# Shaping a nanobody against small nuclear ribonucleoprotein G

An arginine stood in a loop at the end of a nonpolar strand of the target, small nuclear ribonucleoprotein G, and the backbone of the nanobody's CDR3 loop gathered around it. All structures and all shifts in binding described here came from computation, not from experiment.

Target sequence: MSKSGQPPDLKKYMDLKLMIKLNANRVVVGVLRGFDQFMNLVLDNTMEISGNERTEIGMVVIRGNSVAMIEALEPVAPRAQ

Starting nanobody: QVQLVESGGGLVQPGGSLRLSCAASGFTISDDILTWVRQAPGKGPEWIATILSGSTTVYADSTKGRFTISRDNAKNTLYLQMTSLKPEDTALYYCARNDENQEVSKFFDYRGPGTQVTVSS

Residues were numbered sequentially along each chain, not by an antibody scheme. The arginine was the target's R63. Binder residues E103 and S105 paired backbone to backbone with target R63 and V61, while V104, between them, lay against target L22, R26 and V60. CDR2 covered another part of the target, comprising R33 to D36, F38 and V42, and the binder's framework residue W47 rested on target V42 and M59. Every change below was made in the binder, on the current lead, which at first was the starting nanobody.

## CDR1, CDR2 and the surface around target D36

The first design combined L52Y and S53T. L52 had lain against target F35, D36 and V42, and S53 had touched F38 while its backbone hydrogen-bonded to D36. Predicted affinity was lower, and the changes were dropped. The tyrosine met D36 and N40 but not F35 or V42, and the threonine found no lasting partner. Binder V58 also lost target R33 and V42, although binder F107 gained M59 and V60. The larger ring may have displaced CDR2, but neither change was tested alone.

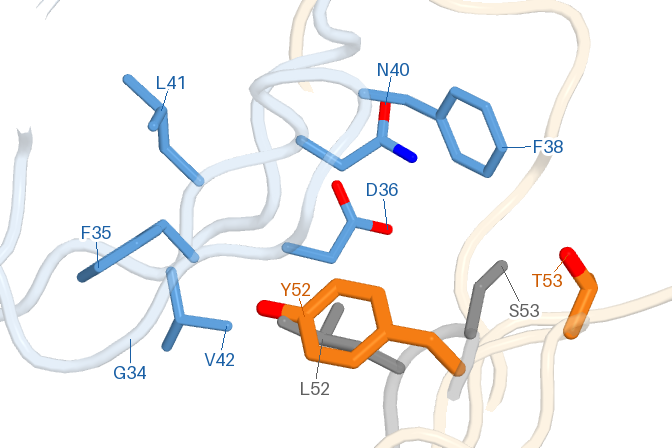
L52Y and S53T beside target F35, D36, F38, N40 and V42, with old side chains in gray, new ones in orange and target residues in blue. Dashes in these pictures mark polar contacts in a single prediction; the text counts only contacts that most of the models share.

S53R came next, by itself, replacing the serine beside target D36 and F38 with a long, positive side chain. Computed binding stayed about level, and the current lead remained. Arginine kept the backbone bond and the F38 contact but formed no salt bridge with D36, which may explain why its charge brought nothing.

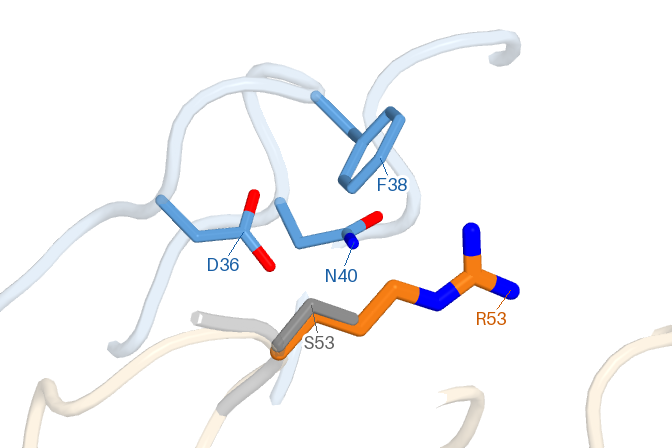
S53R with target D36, F38 and N40.

Another design paired S53N, at the same spot by D36 and F38, with T35R in CDR1, where the threonine had only grazed target M59. It was predicted to bind about as tightly as the current lead and was not kept. Asparagine added a side-chain hydrogen bond to D36, while the arginine stayed at the fringe of M59 and V61. Binder N98 lost its backbone bond to target R63, so gains and losses may have cancelled.

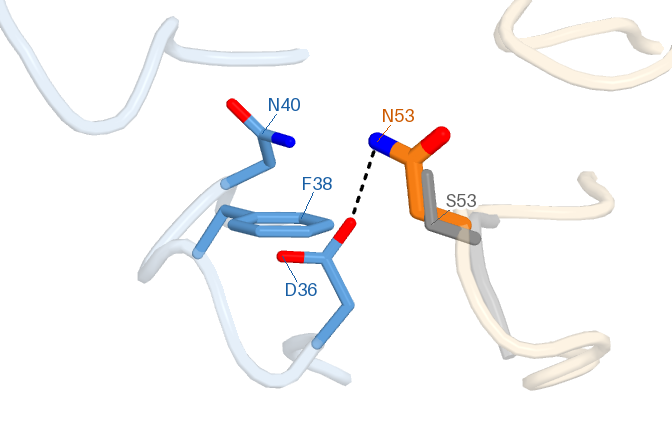
S53N next to target D36, F38 and N40.

I33T and T56K were then made together. I33 had contacted target N40 and V61, and T56 had just brushed F35. Predicted affinity hardly moved, and neither change was carried forward. The smaller T33 held V61 but gave up N40, and K56 leaned on D36 without forming a salt bridge. Contact seemed to have been redistributed more than strengthened.

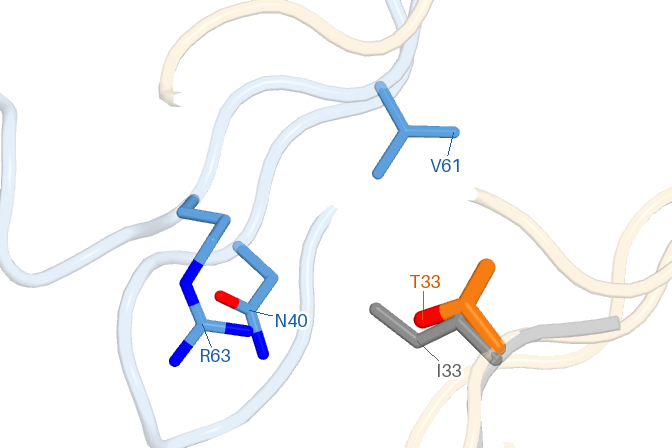
I33T among target N40, V61 and R63.

## The loops facing target R63 and F38

In CDR3, E100Q removed a charge at the margin of target R63, and S105A removed the hydroxyl from the residue paired with the backbone of V61. The design was comparable by the score, leaving the current lead in place. Q100 remained marginal, and A105 preserved the pairing. That suggested position 105 worked mainly through its backbone.

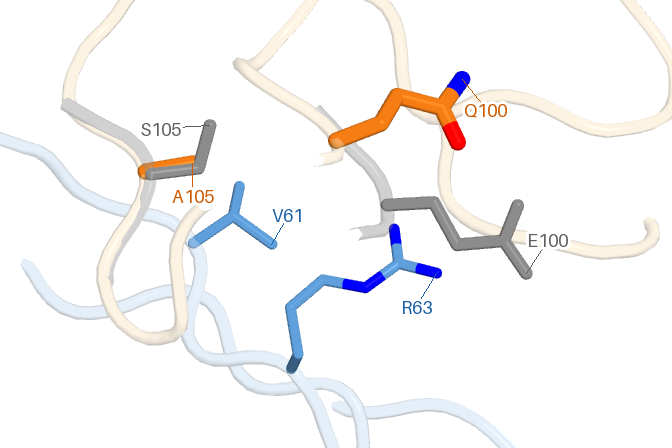
S105A and E100Q near target V61 and R63.

S53R returned alongside D99Q. The serine had bonded to target D36 and touched F38, and the aspartate had bonded through its backbone to R63. Computed binding was essentially unchanged, and the pair was set aside. Both new residues reproduced the old contacts, although binder V104 lost target R26. Bonds made by the main chain can survive a change of side chain, which probably accounted for the tolerance.

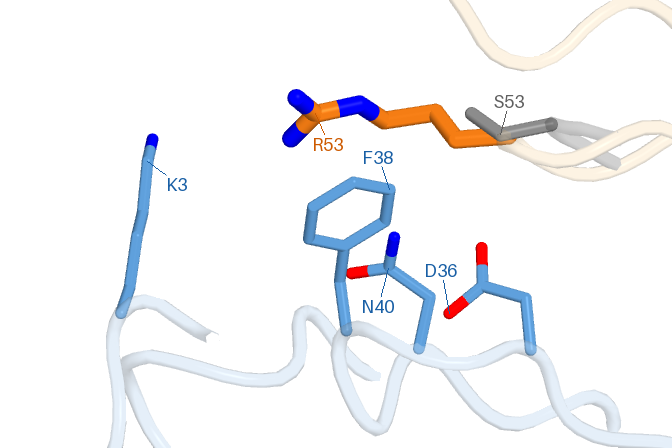
S53R with target K3, D36, F38 and N40.

The following design introduced T50F and E103I. T50 had touched target V42, while E103 had rested against L22 and S66 and paired with the backbone of R63. Predicted affinity came out much the same, so neither was retained. Phenylalanine reached beyond V42 to M59 and V61, and isoleucine kept the glutamate's contacts. The added nonpolar contact may have been offset elsewhere, since binder N98 lost its bond to R63 and V104 drew away from R26.

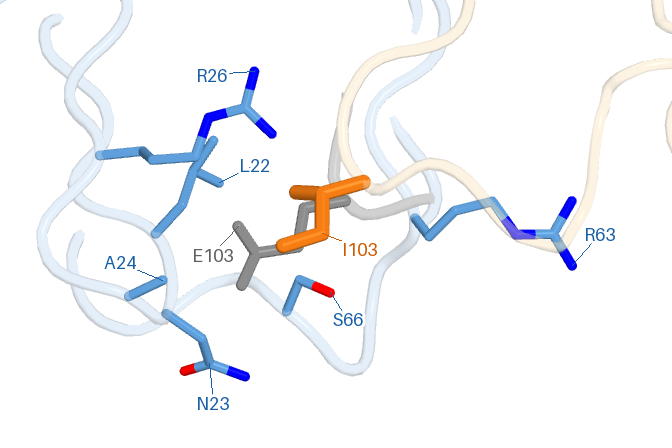
E103I beside target L22, R26, R63 and S66.

V58Y enlarged a residue that had sat on target R33, G34 and V42, and N98L replaced one that had touched V61 and bonded to R63. This design was predicted to bind more weakly and was discarded. The tyrosine reached target M14 and hydrogen-bonded to the backbone of F35, but it left V42. Leucine kept V61 without the R63 bond. Because that bond had also vanished in neutral designs, the loss of nonpolar cover on V42 was a plausible cause, though the two changes could not be separated.

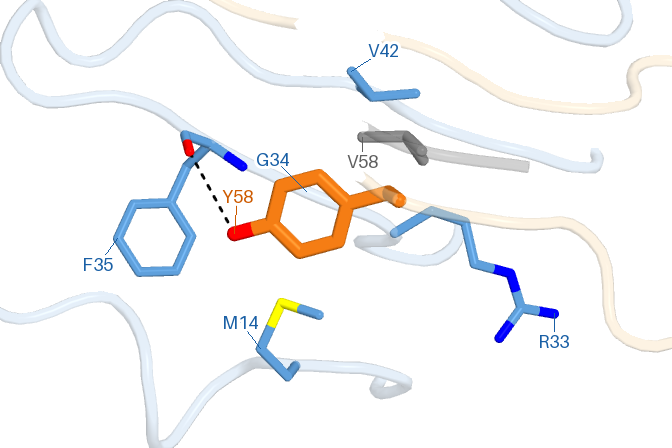
V58Y with target M14, R33, G34, F35 and V42.

N98H and E103P altered two residues whose backbones had bonded to target R63. The asparagine had also contacted V61, and the glutamate L22 and S66. Computed binding went up, and the design became the current lead with both changes. Histidine kept the asparagine's contacts, while proline retained the R63 pairing and S66 but lost L22, so added contact did not explain the gain. Proline restricts the backbone while its carbonyl can still accept a hydrogen bond, and it may have held CDR3 in a suitable shape. The histidine could equally have contributed.

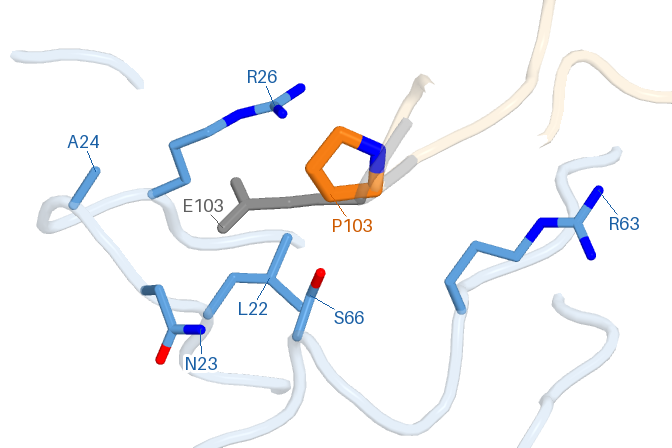
E103P beside target L22, R26, R63 and S66.

On this background, S53I and S105M swapped two serines for larger nonpolar residues. S53 now only skimmed target D36, F38 and N40, and S105 still paired with V61. The result was about even with the current lead by the score and was not adopted. I53 made the backbone bond to D36 and touched F38, and M105 lay across V61 and R63. Meanwhile binder I33 lost its contact with R63 and H98 its bond to it, so methionine may simply have competed for the same arginine.

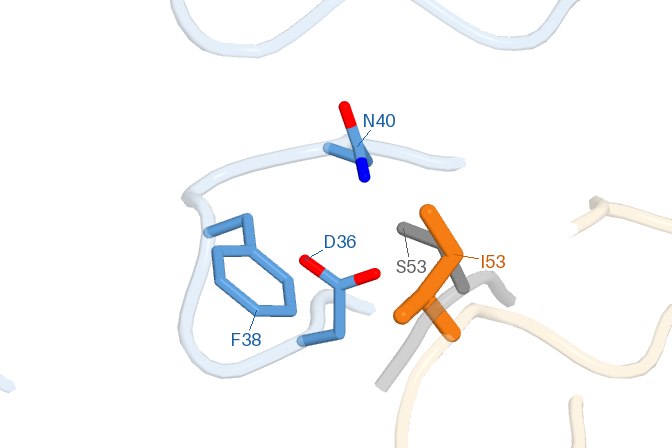
S53I near target D36, F38 and N40.

Two conservative changes followed, L52I and D99E. The leucine had fitted against target F35, D36 and V42, and the aspartate now made only glancing contact with R63. Computed binding went down, and the current lead stood. The contacts did not explain this well: I52 kept the same partners, E99 gained a backbone bond to R63, and binder D61 formed a salt bridge with target R33. Against that, binder I33 lost N40 and H98 lost its R63 bond. Both designs that replaced L52 had fared worse, hinting that leucine's shape mattered, although each carried a second change.

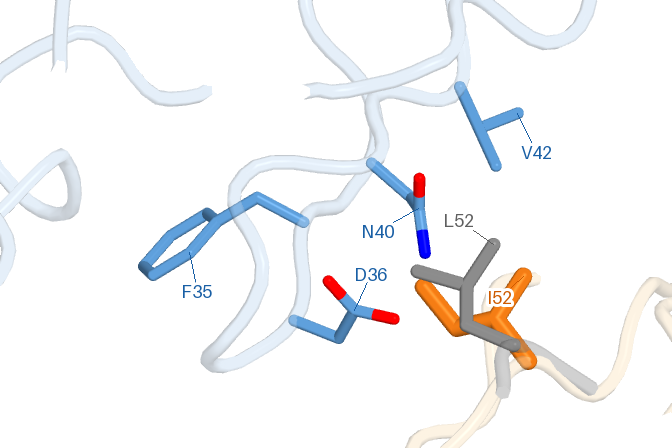
L52I against target F35, D36, N40 and V42.

S53T was tried again, now with E100P. In the current lead, S53 had been loosely placed near target D36, F38 and N40, and E100 had scarcely reached R63. Predicted affinity was higher, and both changes passed into the current lead. Threonine bonded to D36 through its backbone and its side chain and touched F38, while proline stayed at the edge of R63. A better anchored CDR2, a stiffer CDR3 or both could have been responsible. The surroundings apparently mattered, since T53 had made none of these contacts next to Y52, and similar bonds from N53 had come with no gain.

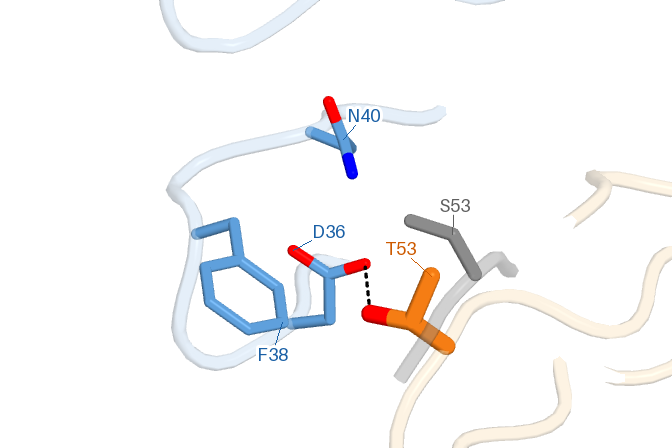
S53T with target D36, F38 and N40.

## The CDR2 rim and the strand around target V61

The next design carried T56K and S105L. T56 had lightly brushed target F35 and D36, and S105 had made its backbone pairing with V61. The combination was inferior by the score and was dropped. Lysine remained peripheral, and leucine kept the pairing while adding contact with V61 and R63. No lost contact accounted for the decline. A branched side chain may have fitted less easily than the flexible methionine had, but the lysine could not be ruled out.

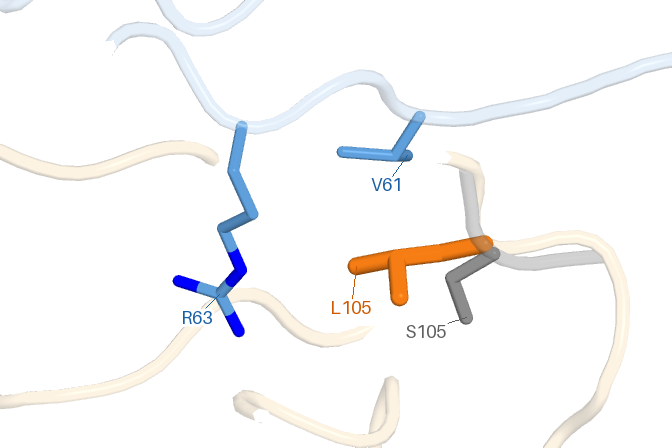
S105L alongside target V61 and R63.

S55D put a negative charge on a residue with no stable target contact, and S105T added a methyl group to the serine paired with target V61. Predicted affinity showed no real change, and the current lead was kept. D55 still had no target partner, and T105 maintained the pairing. Like alanine earlier, threonine seemed small enough to leave the strand undisturbed.

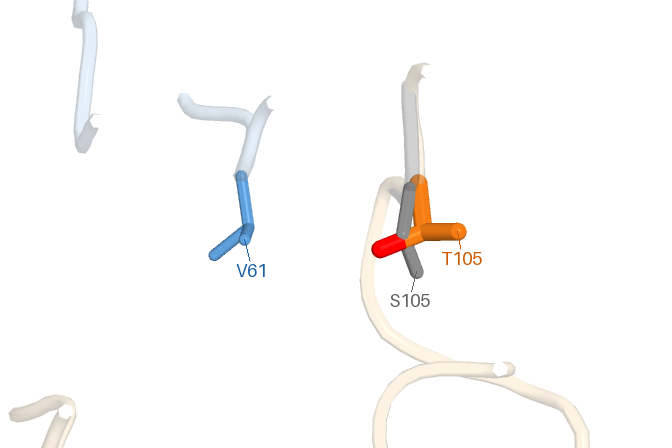
S105T next to target V61.

H98D and V104I were tested as a pair. By now the histidine lay on target M59 and V61 and bonded to R63 through its backbone, while the valine contacted R26 and V60. The nanobody was predicted to bind more weakly, and neither change was kept. Isoleucine extended its reach to L22 and I62, but aspartate lost M59 and kept only faint contact with V61 and R63. A carboxylate is costly to place against nonpolar side chains, which made H98D the likelier cause, without proving it.

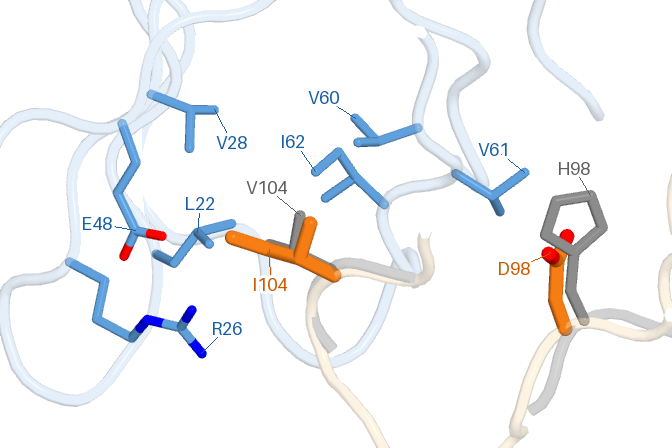
V104I and H98D with target L22, R26, V60, V61 and I62.

D99Q was then combined with V104E. D99 had been on the outskirts of target R63, and V104 had rested on R26 and V60. Computed binding went down, so the current lead was unchanged. Q99 made a backbone bond to R63. E104 formed a salt bridge with R26, but it lost V60 and came close to the target's negative E48; binder T53 also lost its backbone bond to D36. As D99Q had been tolerated before, the glutamate was the stronger suspect, with repulsion and lost nonpolar contact probably outweighing the salt bridge.

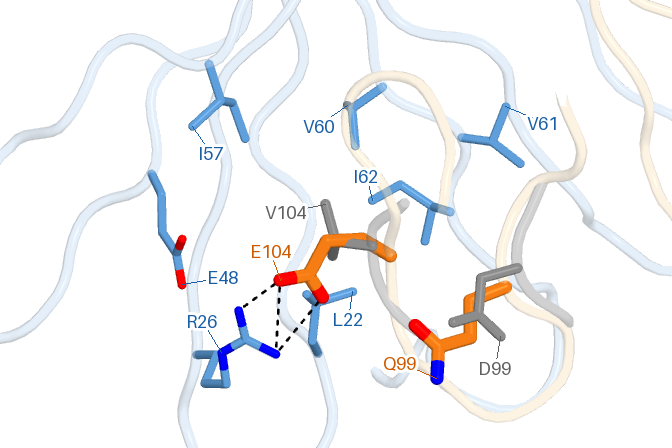
V104E and D99Q with target L22, R26, E48 and V60.

## The edge of CDR1

S30T was made alone, at a serine that had no persistent contact with the target. The design was predicted to bind more tightly and became the current lead. Threonine made no lasting contact either, so the interface offered no explanation. An indirect effect on the shape of CDR1 was possible.

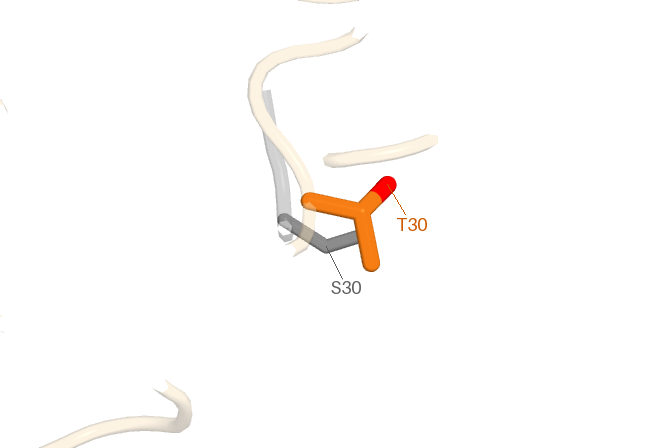
S30T, with no target residue near enough to be drawn.

## The whole interface

The best design overall carried S30T, S53T, N98H, E100P and E103P. It was far superior to the starting nanobody by the score, and its interface was modelled with confidence.

Final nanobody: QVQLVESGGGLVQPGGSLRLSCAASGFTITDDILTWVRQAPGKGPEWIATILTGSTTVYADSTKGRFTISRDNAKNTLYLQMTSLKPEDTALYYCARHDPNQPVSKFFDYRGPGTQVTVSS

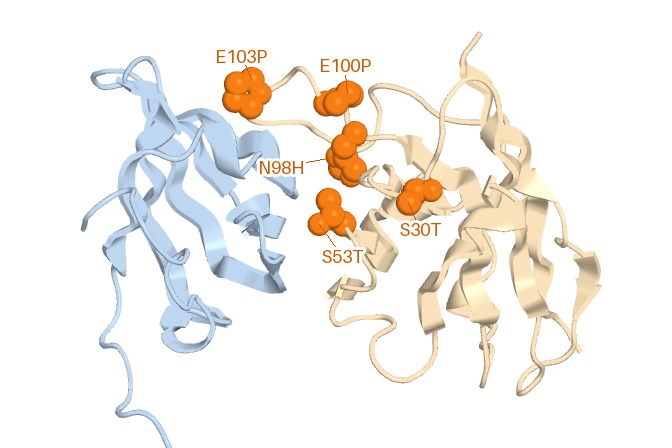
The final complex, with the target in pale blue, the binder in pale orange and the side chains that differ from the start as orange spheres.

The predictions favored a CDR3 whose backbone paired with target V61 and R63 through binder positions 105 and 103. Serine, alanine and threonine were all tolerated at 105, and extra bulk there brought no benefit. The preferred loop had valine at 104 against target R26 and V60, histidine at 98 over M59 and V61, and prolines at 100 and 103, although each proline arrived with another change.

Across the rest of the site, they favored nonpolar cover of target V42 by binder W47, L52 and V58, with T50 alongside, and a threonine at 53 hydrogen-bonding to target D36 beside F38. Threonine was also preferred at binder position 30, away from the target. The changes to avoid, each judged from a paired design, were replacing L52, putting tyrosine at 58 or leucine at 105, and placing an acidic side chain at 98 or 104. Keeping the backbone pairing and the nonpolar fit served predicted affinity better than trading either for a new hydrogen bond or salt bridge.